Designing a minibinder against a Flavobacterium GIY-YIG protein

The target was a GIY-YIG domain-containing protein from Flavobacterium. Its binding site combined a short strand with neighboring helices and loops.

Target sequence: MKFYYVYILRCFDGTFYTGITNNVEARLNQHNAGLNPESYTYTRRPVNLEYIQEFTDPAQAIAFEKKFKKWSKAKKEALIKNDFDAIQALAECRNASHSKYKP

Starting minibinder, 63 residues: MSEIARRFFEALRRGDEREARRTYREIRRWLRERGAPVDGLSVKQVVALYLVFGEDNPRFLAQ

Predicted starting complex, target first:
Amino acid sequence: MKFYYVYILRCFDGTFYTGITNNVEARLNQHNAGLNPESYTYTRRPVNLEYIQEFTDPAQAIAFEKKFKKWSKAKKEALIKNDFDAIQALAECRNASHSKYKP
Amino acid sequence: MSEIARRFFEALRRGDEREARRTYREIRRWLRERGAPVDGLSVKQVVALYLVFGEDNPRFLAQ
């Protein structure tokens, strides 16, 4: 099964870059290595990975990326900062963190 | 924001676990009905799909 990722990078100037790839690690390294001088990130290195969304359907990944890149910085910040791990524990009884005893 | 998403995030803020679980199941159903594969995704990934494809601005994200 092949995976596709829509991701957010935080640039050195605090702005966000939204991209799509099948290999996030390689793409992040390419951004930071400055392999594309035309890239938004070239003059704003280093960049850090802040968010990943995983897909198995490339058409859905592309549709998601088109809508997601239009989000304001404030909306992207809010998504990145919300801690959905606690909700995942409630919905699926995960044992990650075990914070349900002492949040 | 759709009513389902608003209910979900309000339930989270007030600690209403029962309502959060109910609305989360509704979010997953909404996505499945529209062909979005939700199996194997984290809660955050499911919610992000809904926020992006649901055609509403998520008000809790603007705070």
């Amino acid at each position: 099964m092949k995976f596709y990722y829509v991701y957010i990078l935080r640039c050195f100037d605090g702005t966000f870059y939204t991209g799509i790839t099948n290999n996030v690690e390689a793409r992040l390294n390419q951004h930071n290595a400055g392999l594309n001088p035309e890239s938004y990130t070239y003059t704003r290195r280093p960049v850090n990975l802040e968010y990943i969304q995983e897909f198995t359907d490339p058409a859905q990944a592309i549709a998601f990326e088109k809508k997601f890149k239009k989000w304001s910085k404030a909306k992207k910040e809010a998504l990145i900062k919300n801690d959905f791990d606690a909700i995942q524990a409630l919905a699926e009884c995960r044992n990650a963190s075990h914070s349900k005893y002492k949040p | 924001m759709s009513e389902i998403a608003r209910r979900f995030f309000e339930a989270l803020r007030r600690g209403d676990e029962r309502e959060a679980r109910r609305t989360y199941r509704e979010i997953r159903r909404w996505l499945r009905e529209r062909g979005a594969p939700v199996d194997g995704l984290s809660v955050k990934q499911v919610v992000a799909l809904y926020l992006v494809f649901g055609e509403d601005n998520p008000r809790f994200l603007a705070q």

On the target, the strand ran from Tyr51 to Phe55, while Phe64, Phe68, Trp71, Leu79, Phe84, Ile87 and Leu90 offered hydrophobic surface. The binder laid its third helix across the site, with its first helix against target Phe84 and Ile87 and its second reaching target Leu90.

All structures and binding outcomes described here were computed rather than measured. Each variant was built on and compared with the template, meaning the best design up to that point, and replacements always refer to the binder.

1. A48E was strongly disfavored by the calculation. Ala48, in the binder's third helix, had rested against target Leu79, and the variant could not be placed reliably on the target. Glutamate is larger than alanine and costly to remove from water, so it probably suited this hydrophobic spot in neither size nor charge.

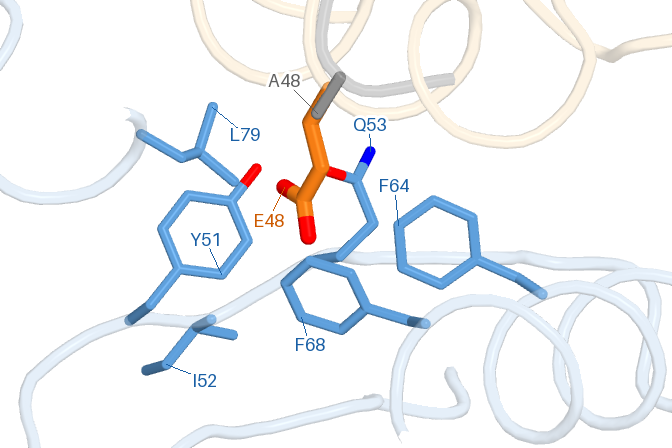
A48E laid onto the template's pose near target Phe64, Phe68 and Leu79, with the old side chain gray, the new one orange and target residues blue. Dashes in these pictures mark polar contacts in a single prediction; only those that persist from model to model count as bonds in the text.

2. With F9S+R28A+K44N, predicted affinity fell. Binder Phe9, in the first helix, had contacted target Phe84. Binder Lys44, in the third, had lain against target Tyr51 and Phe84 and hydrogen-bonded to the backbone of Ile80, whereas binder Arg28 had no stable contact. No dependable pose emerged. Serine lacks the ring and asparagine lacks lysine's reach, so either could have contributed.

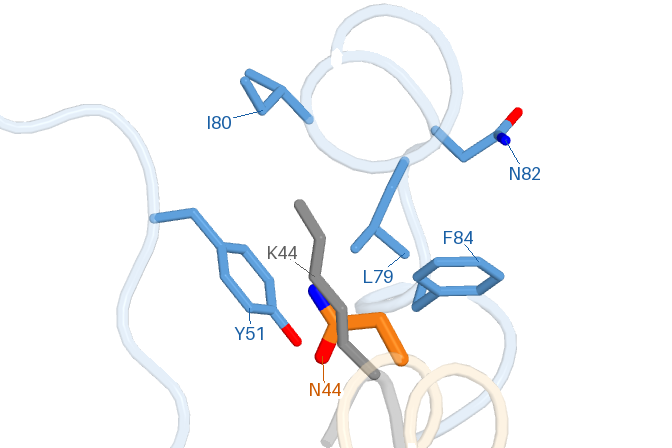
K44N superimposed on the template's pose, with target Tyr51, Ile80 and Phe84.

3. P37L+V43R+L49A gave a much poorer predicted binder. The binder's loop residue Pro37 had only grazed target Thr56 and Gln60. In its third helix, Val43 had met target Gln88, and Leu49 target Phe55 and Phe64. The new binding mode was uncertain, but alanine may have left a gap beside the two rings, and arginine may have crowded the space that held valine.

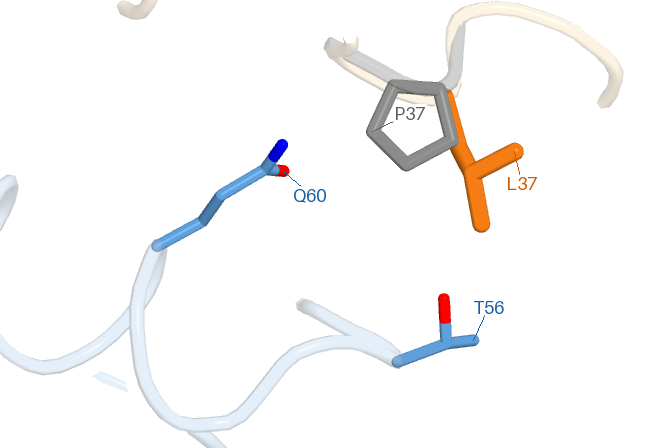
P37L overlaid on the template's pose beside target Thr56 and Gln60.

4. F8N was expected to reduce affinity greatly. Phe8, in the binder's first helix, had leaned on target Ile87, and without it the calculation found no convincing complex. Since this replacement came alone, it suggested a need for hydrophobic character here, which a small polar amide cannot supply.

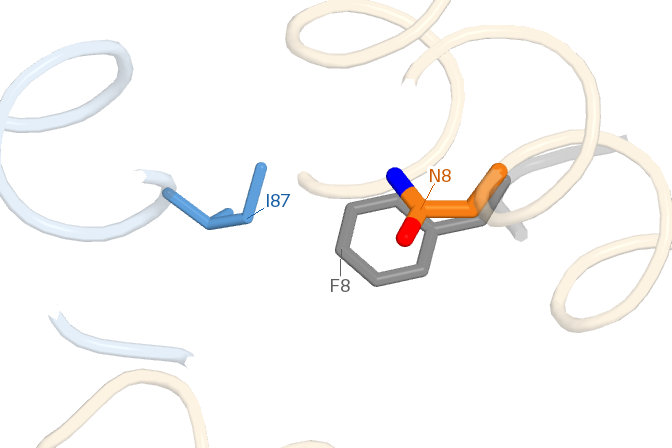
F8N placed on the template's pose next to target Ile87.

5. For Y24D+L41M, predicted binding was reduced. Tyr24, in the binder's second helix, had made no consistent target contact, and its loop residue Leu41 had just brushed target Gln53 and Glu54. The variant's placement was unresolved, and these sparse contacts did not explain the loss. Exchanging a ring for a charge may have disturbed the binder's own fold.

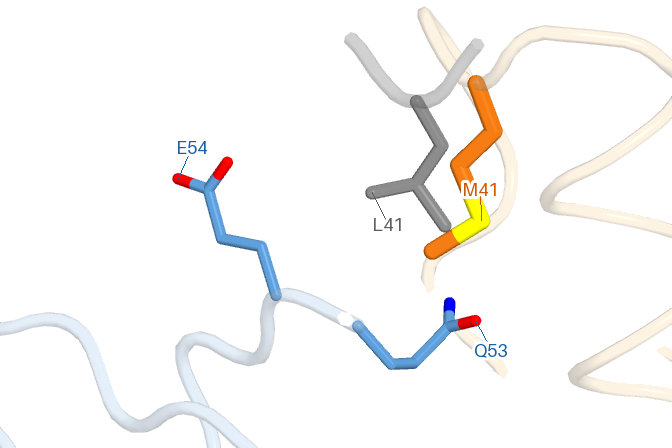
L41M laid onto the template's pose near target Gln53 and Glu54.

6. The calculation disfavored E17I+R21L+F53Y. In the binder's second helix, Glu17 had contacted target Leu90 and Arg21 had skimmed target Ala91. In its third, Phe53 had nestled against target Ala63, Phe64 and Lys67. Tyrosine adds a hydroxyl that needs a partner if buried, but with three replacements and no trustworthy pose, the cause stayed open.

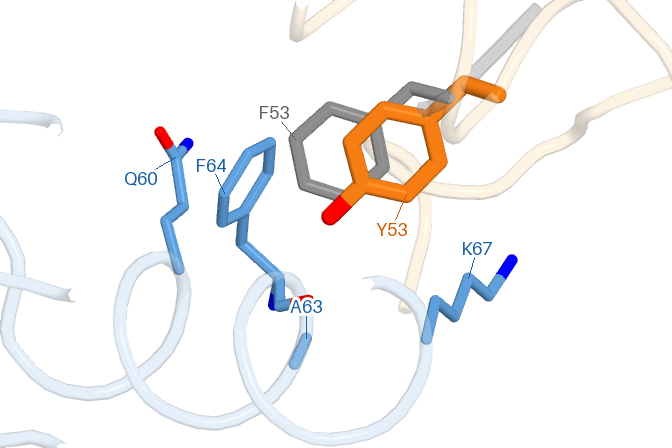
F53Y with target Gln60, Ala63, Phe64 and Lys67.

7. L51I+N57Q lowered predicted affinity. Leu51, in the binder's third helix, had sat against target Trp71, while its loop residue Asn57 had no regular partner. The variant had no well-defined pose. Isoleucine branches closer to the backbone than leucine, which may have suited the helix or the tryptophan surface less well.

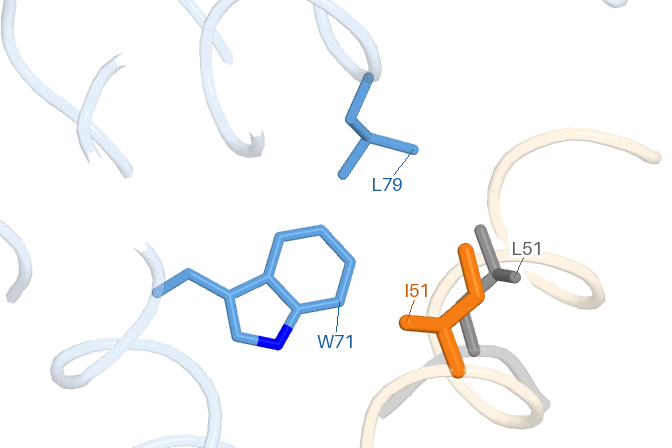
L51I superimposed on the template's pose, with target Trp71 and Leu79.

8. L49N+F60Y+L61F made a poorer predicted binder. Binder Asn49 hydrogen-bonded to target Gln53, whereas leucine had covered target Phe55 and Phe64. In the binder's terminal loop, position 61 lost its contact with target Trp71 and position 60 remained unengaged. As the binder shifted, its Lys44 reached target Leu79 and its Ala48 target Phe64, but its Gln45 lost a backbone hydrogen bond to target Gln53. The gains apparently did not repay the lost packing.

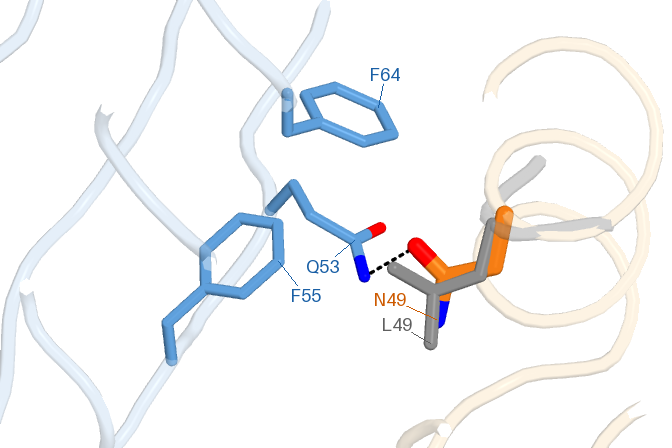
L49N with target Gln53, Phe55 and Phe64.

9. With F9E+E17D+L61K, predicted affinity fell sharply. Binder Phe9, Glu17 and Leu61 had touched target Phe84, Leu90 and Trp71, respectively, and no reliable arrangement was found for the variant. Placing two new charges beside aromatic surfaces was a plausible cause, though the shorter acid at position 17 could also have mattered.

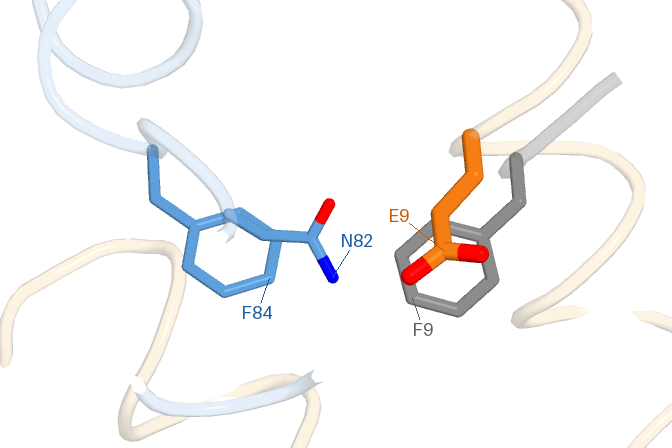
F9E overlaid on the template's pose beside target Asn82 and Phe84.

10. W30Y+L41Q left predicted binding essentially unchanged. Position 30, in the binder's second helix, stayed out of steady contact, while binder position 41 traded a light touch on target Gln53 and Glu54 for one on Ile52. In the shifted pose, binder Phe9 moved from target Phe84 to Ala78 and Leu79, and binder Lys44 lost its hydrogen bond to target Ile80. These changes seemed to balance, and the template was retained.

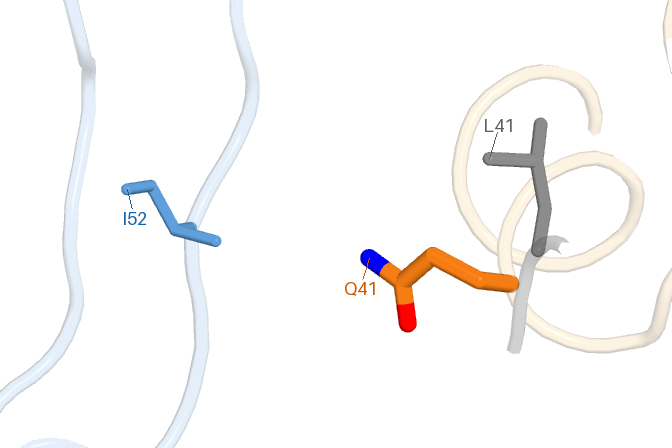
L41Q near target Ile52, with the old binder laid onto the new pose.

11. F9E+V52L was heavily disfavored by the calculation. Val52, in the binder's third helix, had fitted among target Phe64, Lys67 and Trp71, where leucine may have been too bulky. Glutamate also removed the binder ring that had met target Phe84. No credible pose was obtained, and the two effects could not be separated.

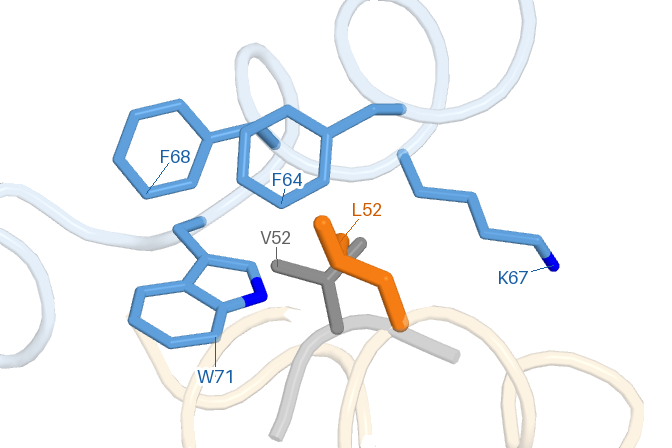
V52L placed on the template's pose among target Phe64, Lys67, Phe68 and Trp71.

12. For F9W+R28Y+L61V, predicted affinity stayed about level. The pose moved, and binder Trp9 lay against target Ala78, whereas phenylalanine had met target Phe84. Binder Val61 gave up the contact with target Trp71, and binder position 28 still had no stable partner. Another aromatic residue thus appeared tolerable at position 9, at least in this combination. The starting design remained the template.

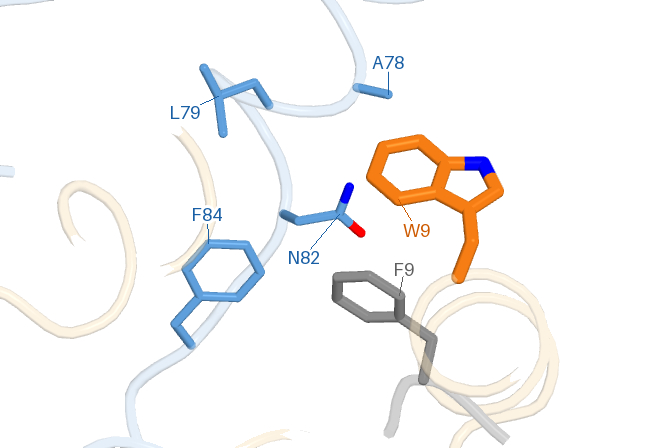
F9W with target Ala78, Leu79, Asn82 and Phe84.

13. D56E+N57D was favored by the calculation and became the template. Neither loop position held a steady target contact before or after. However, the pose adjusted so that binder Glu55 formed a salt bridge with target Lys67 and binder Lys44 settled against target Leu79. The benefit may have been indirect, with a more acidic loop suiting the nearby target lysines, although neither replacement was tested alone.

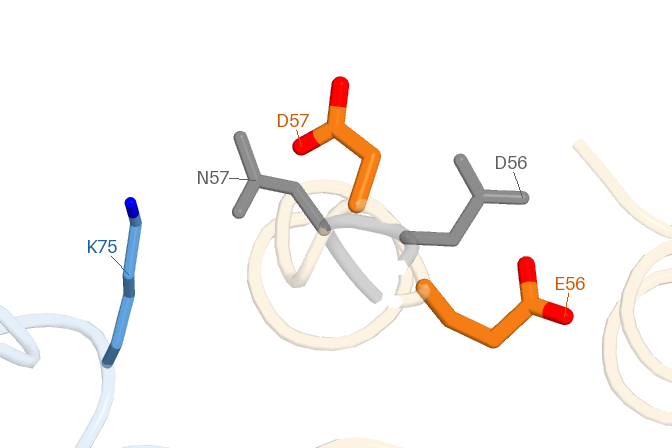
D56E+N57D with target Lys75.

14. F9K+G40P+K44R was expected to reduce affinity severely. In the template, binder Lys44 had packed against target Tyr51, Leu79 and Phe84 and hydrogen-bonded to the target backbone at Leu79, Ile80 and Asn82. Binder Phe9 and loop residue Gly40 had no persistent contacts there. The variant could not be positioned with confidence. Arginine's broad, flat end may have fitted the lysine site badly despite its equal charge, and the other replacements may have strained the binder itself.

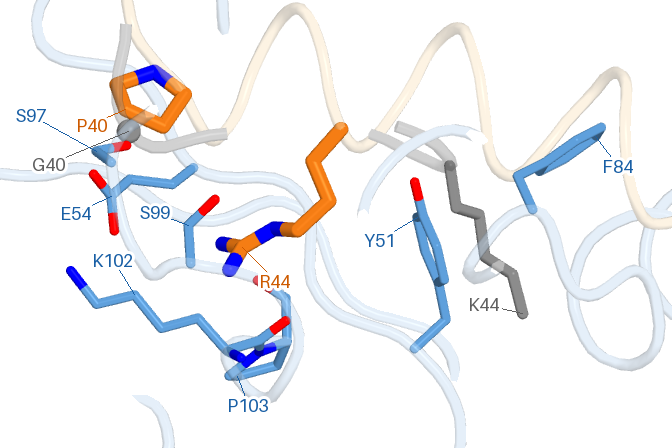
G40P+K44R laid onto the template's pose, with target residues including Tyr51, Glu54 and Phe84.

15. With L12F+R21D, predicted binding was greatly reduced. Leu12, in the binder's first helix, had contacted target Phe84 and Ile87, but phenylalanine kept only Phe84. Binder Arg21 had lain against target Leu90, close to the like charge of target Arg94, yet aspartate engaged neither. The binder shifted, gaining contacts from its Met1 and Phe9 to target Gln88 and from its Arg13 to target Asp85. Meanwhile, its Val43 left target Gln88 and its Lys44 lost hydrogen bonds to target Leu79 and Asn82. This disruption probably outweighed any relief of charge repulsion.

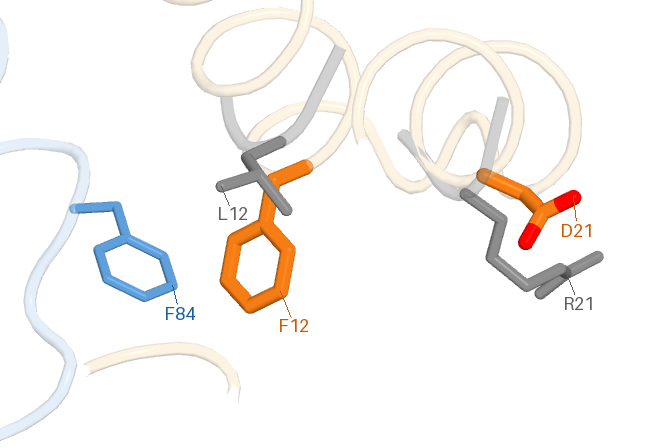
L12F+R21D with target Phe84, the old binder superimposed on the new pose.

16. F8L+E10D+A36F gave a better predicted binder, and all three replacements were carried forward. Binder Leu8 kept the contact with target Ile87, though not the one this template's Phe8 had made with target Phe84. The binder's loop residue Phe36 packed against target Gln60, which alanine had hardly reached, and position 10 in its first helix remained unengaged. Binder Tyr24 gained target Ile87, while binder Phe53 exchanged target Phe55 for Lys67. The added ring or the repacking around Ile87 could each have helped.

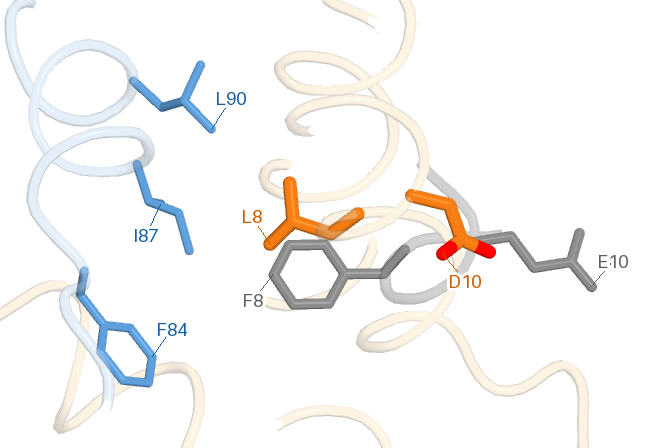
F8L+E10D with target Phe84, Ile87 and Leu90.

17. With R59E, predicted affinity rose, and the replacement was kept. Arg59, in the binder's terminal loop, had made glancing contact with target Lys75, bringing two positive charges together. Glu59 had no stable contact itself, but binder Asp57 now formed a salt bridge with that lysine. Reversing the charge probably removed a repulsion and let the neighboring pair form.

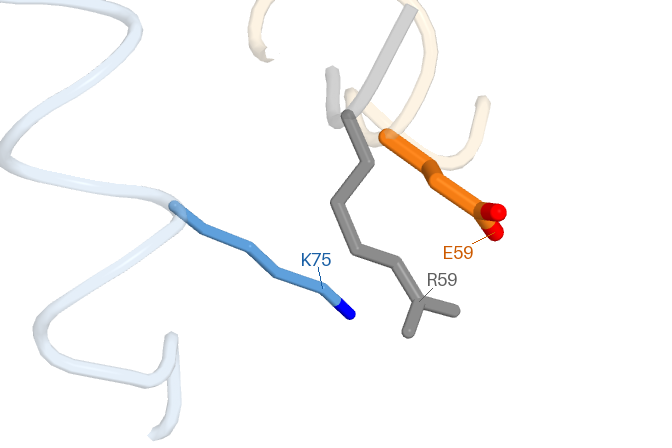
R59E beside target Lys75.

The best design overall carried F8L+E10D+A36F+D56E+N57D+R59E. It was a far better predicted binder than the starting design, and its interface was modelled with confidence.

Final sequence: MSEIARRLFDALRRGDEREARRTYREIRRWLRERGFPVDGLSVKQVVALYLVFGEEDPEFLAQ

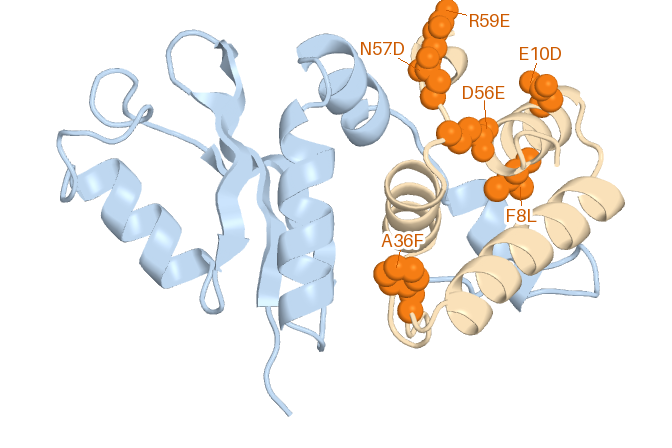
The whole final complex, with the target pale blue, the binder pale orange and side chains that differ from the start as orange spheres.

Against this target, the predictions favored a closely fitted, hydrophobic third helix. It placed a small Ala48 against target Leu79, with binder Leu49, Leu51, Val52 and Phe53 over the aromatic surface formed by target Phe55, Phe64, Phe68 and Trp71. Binder Lys44 supplied a long chain for packing and an amine for bonding to the target backbone. Every variant that altered these positions was disfavored, even with conservative replacements, although only position 48 was tested alone.

Beside that helix, the favored design set Leu8, Leu12 and Tyr24 against target Ile87, Arg21 against target Leu90, and Phe36 against target Gln60. Binder position 8 accepted leucine or phenylalanine but not asparagine, and all variants with a small polar or charged residue at position 9 were disfavored, always alongside other replacements. In the terminal loop, the predictions favored acidic side chains, with binder Glu55 and Asp57 pairing with target Lys67 and Lys75. They argued against charge or extra bulk in the tight center, polar residues on the hydrophobic contacts, and a positive charge at binder position 59.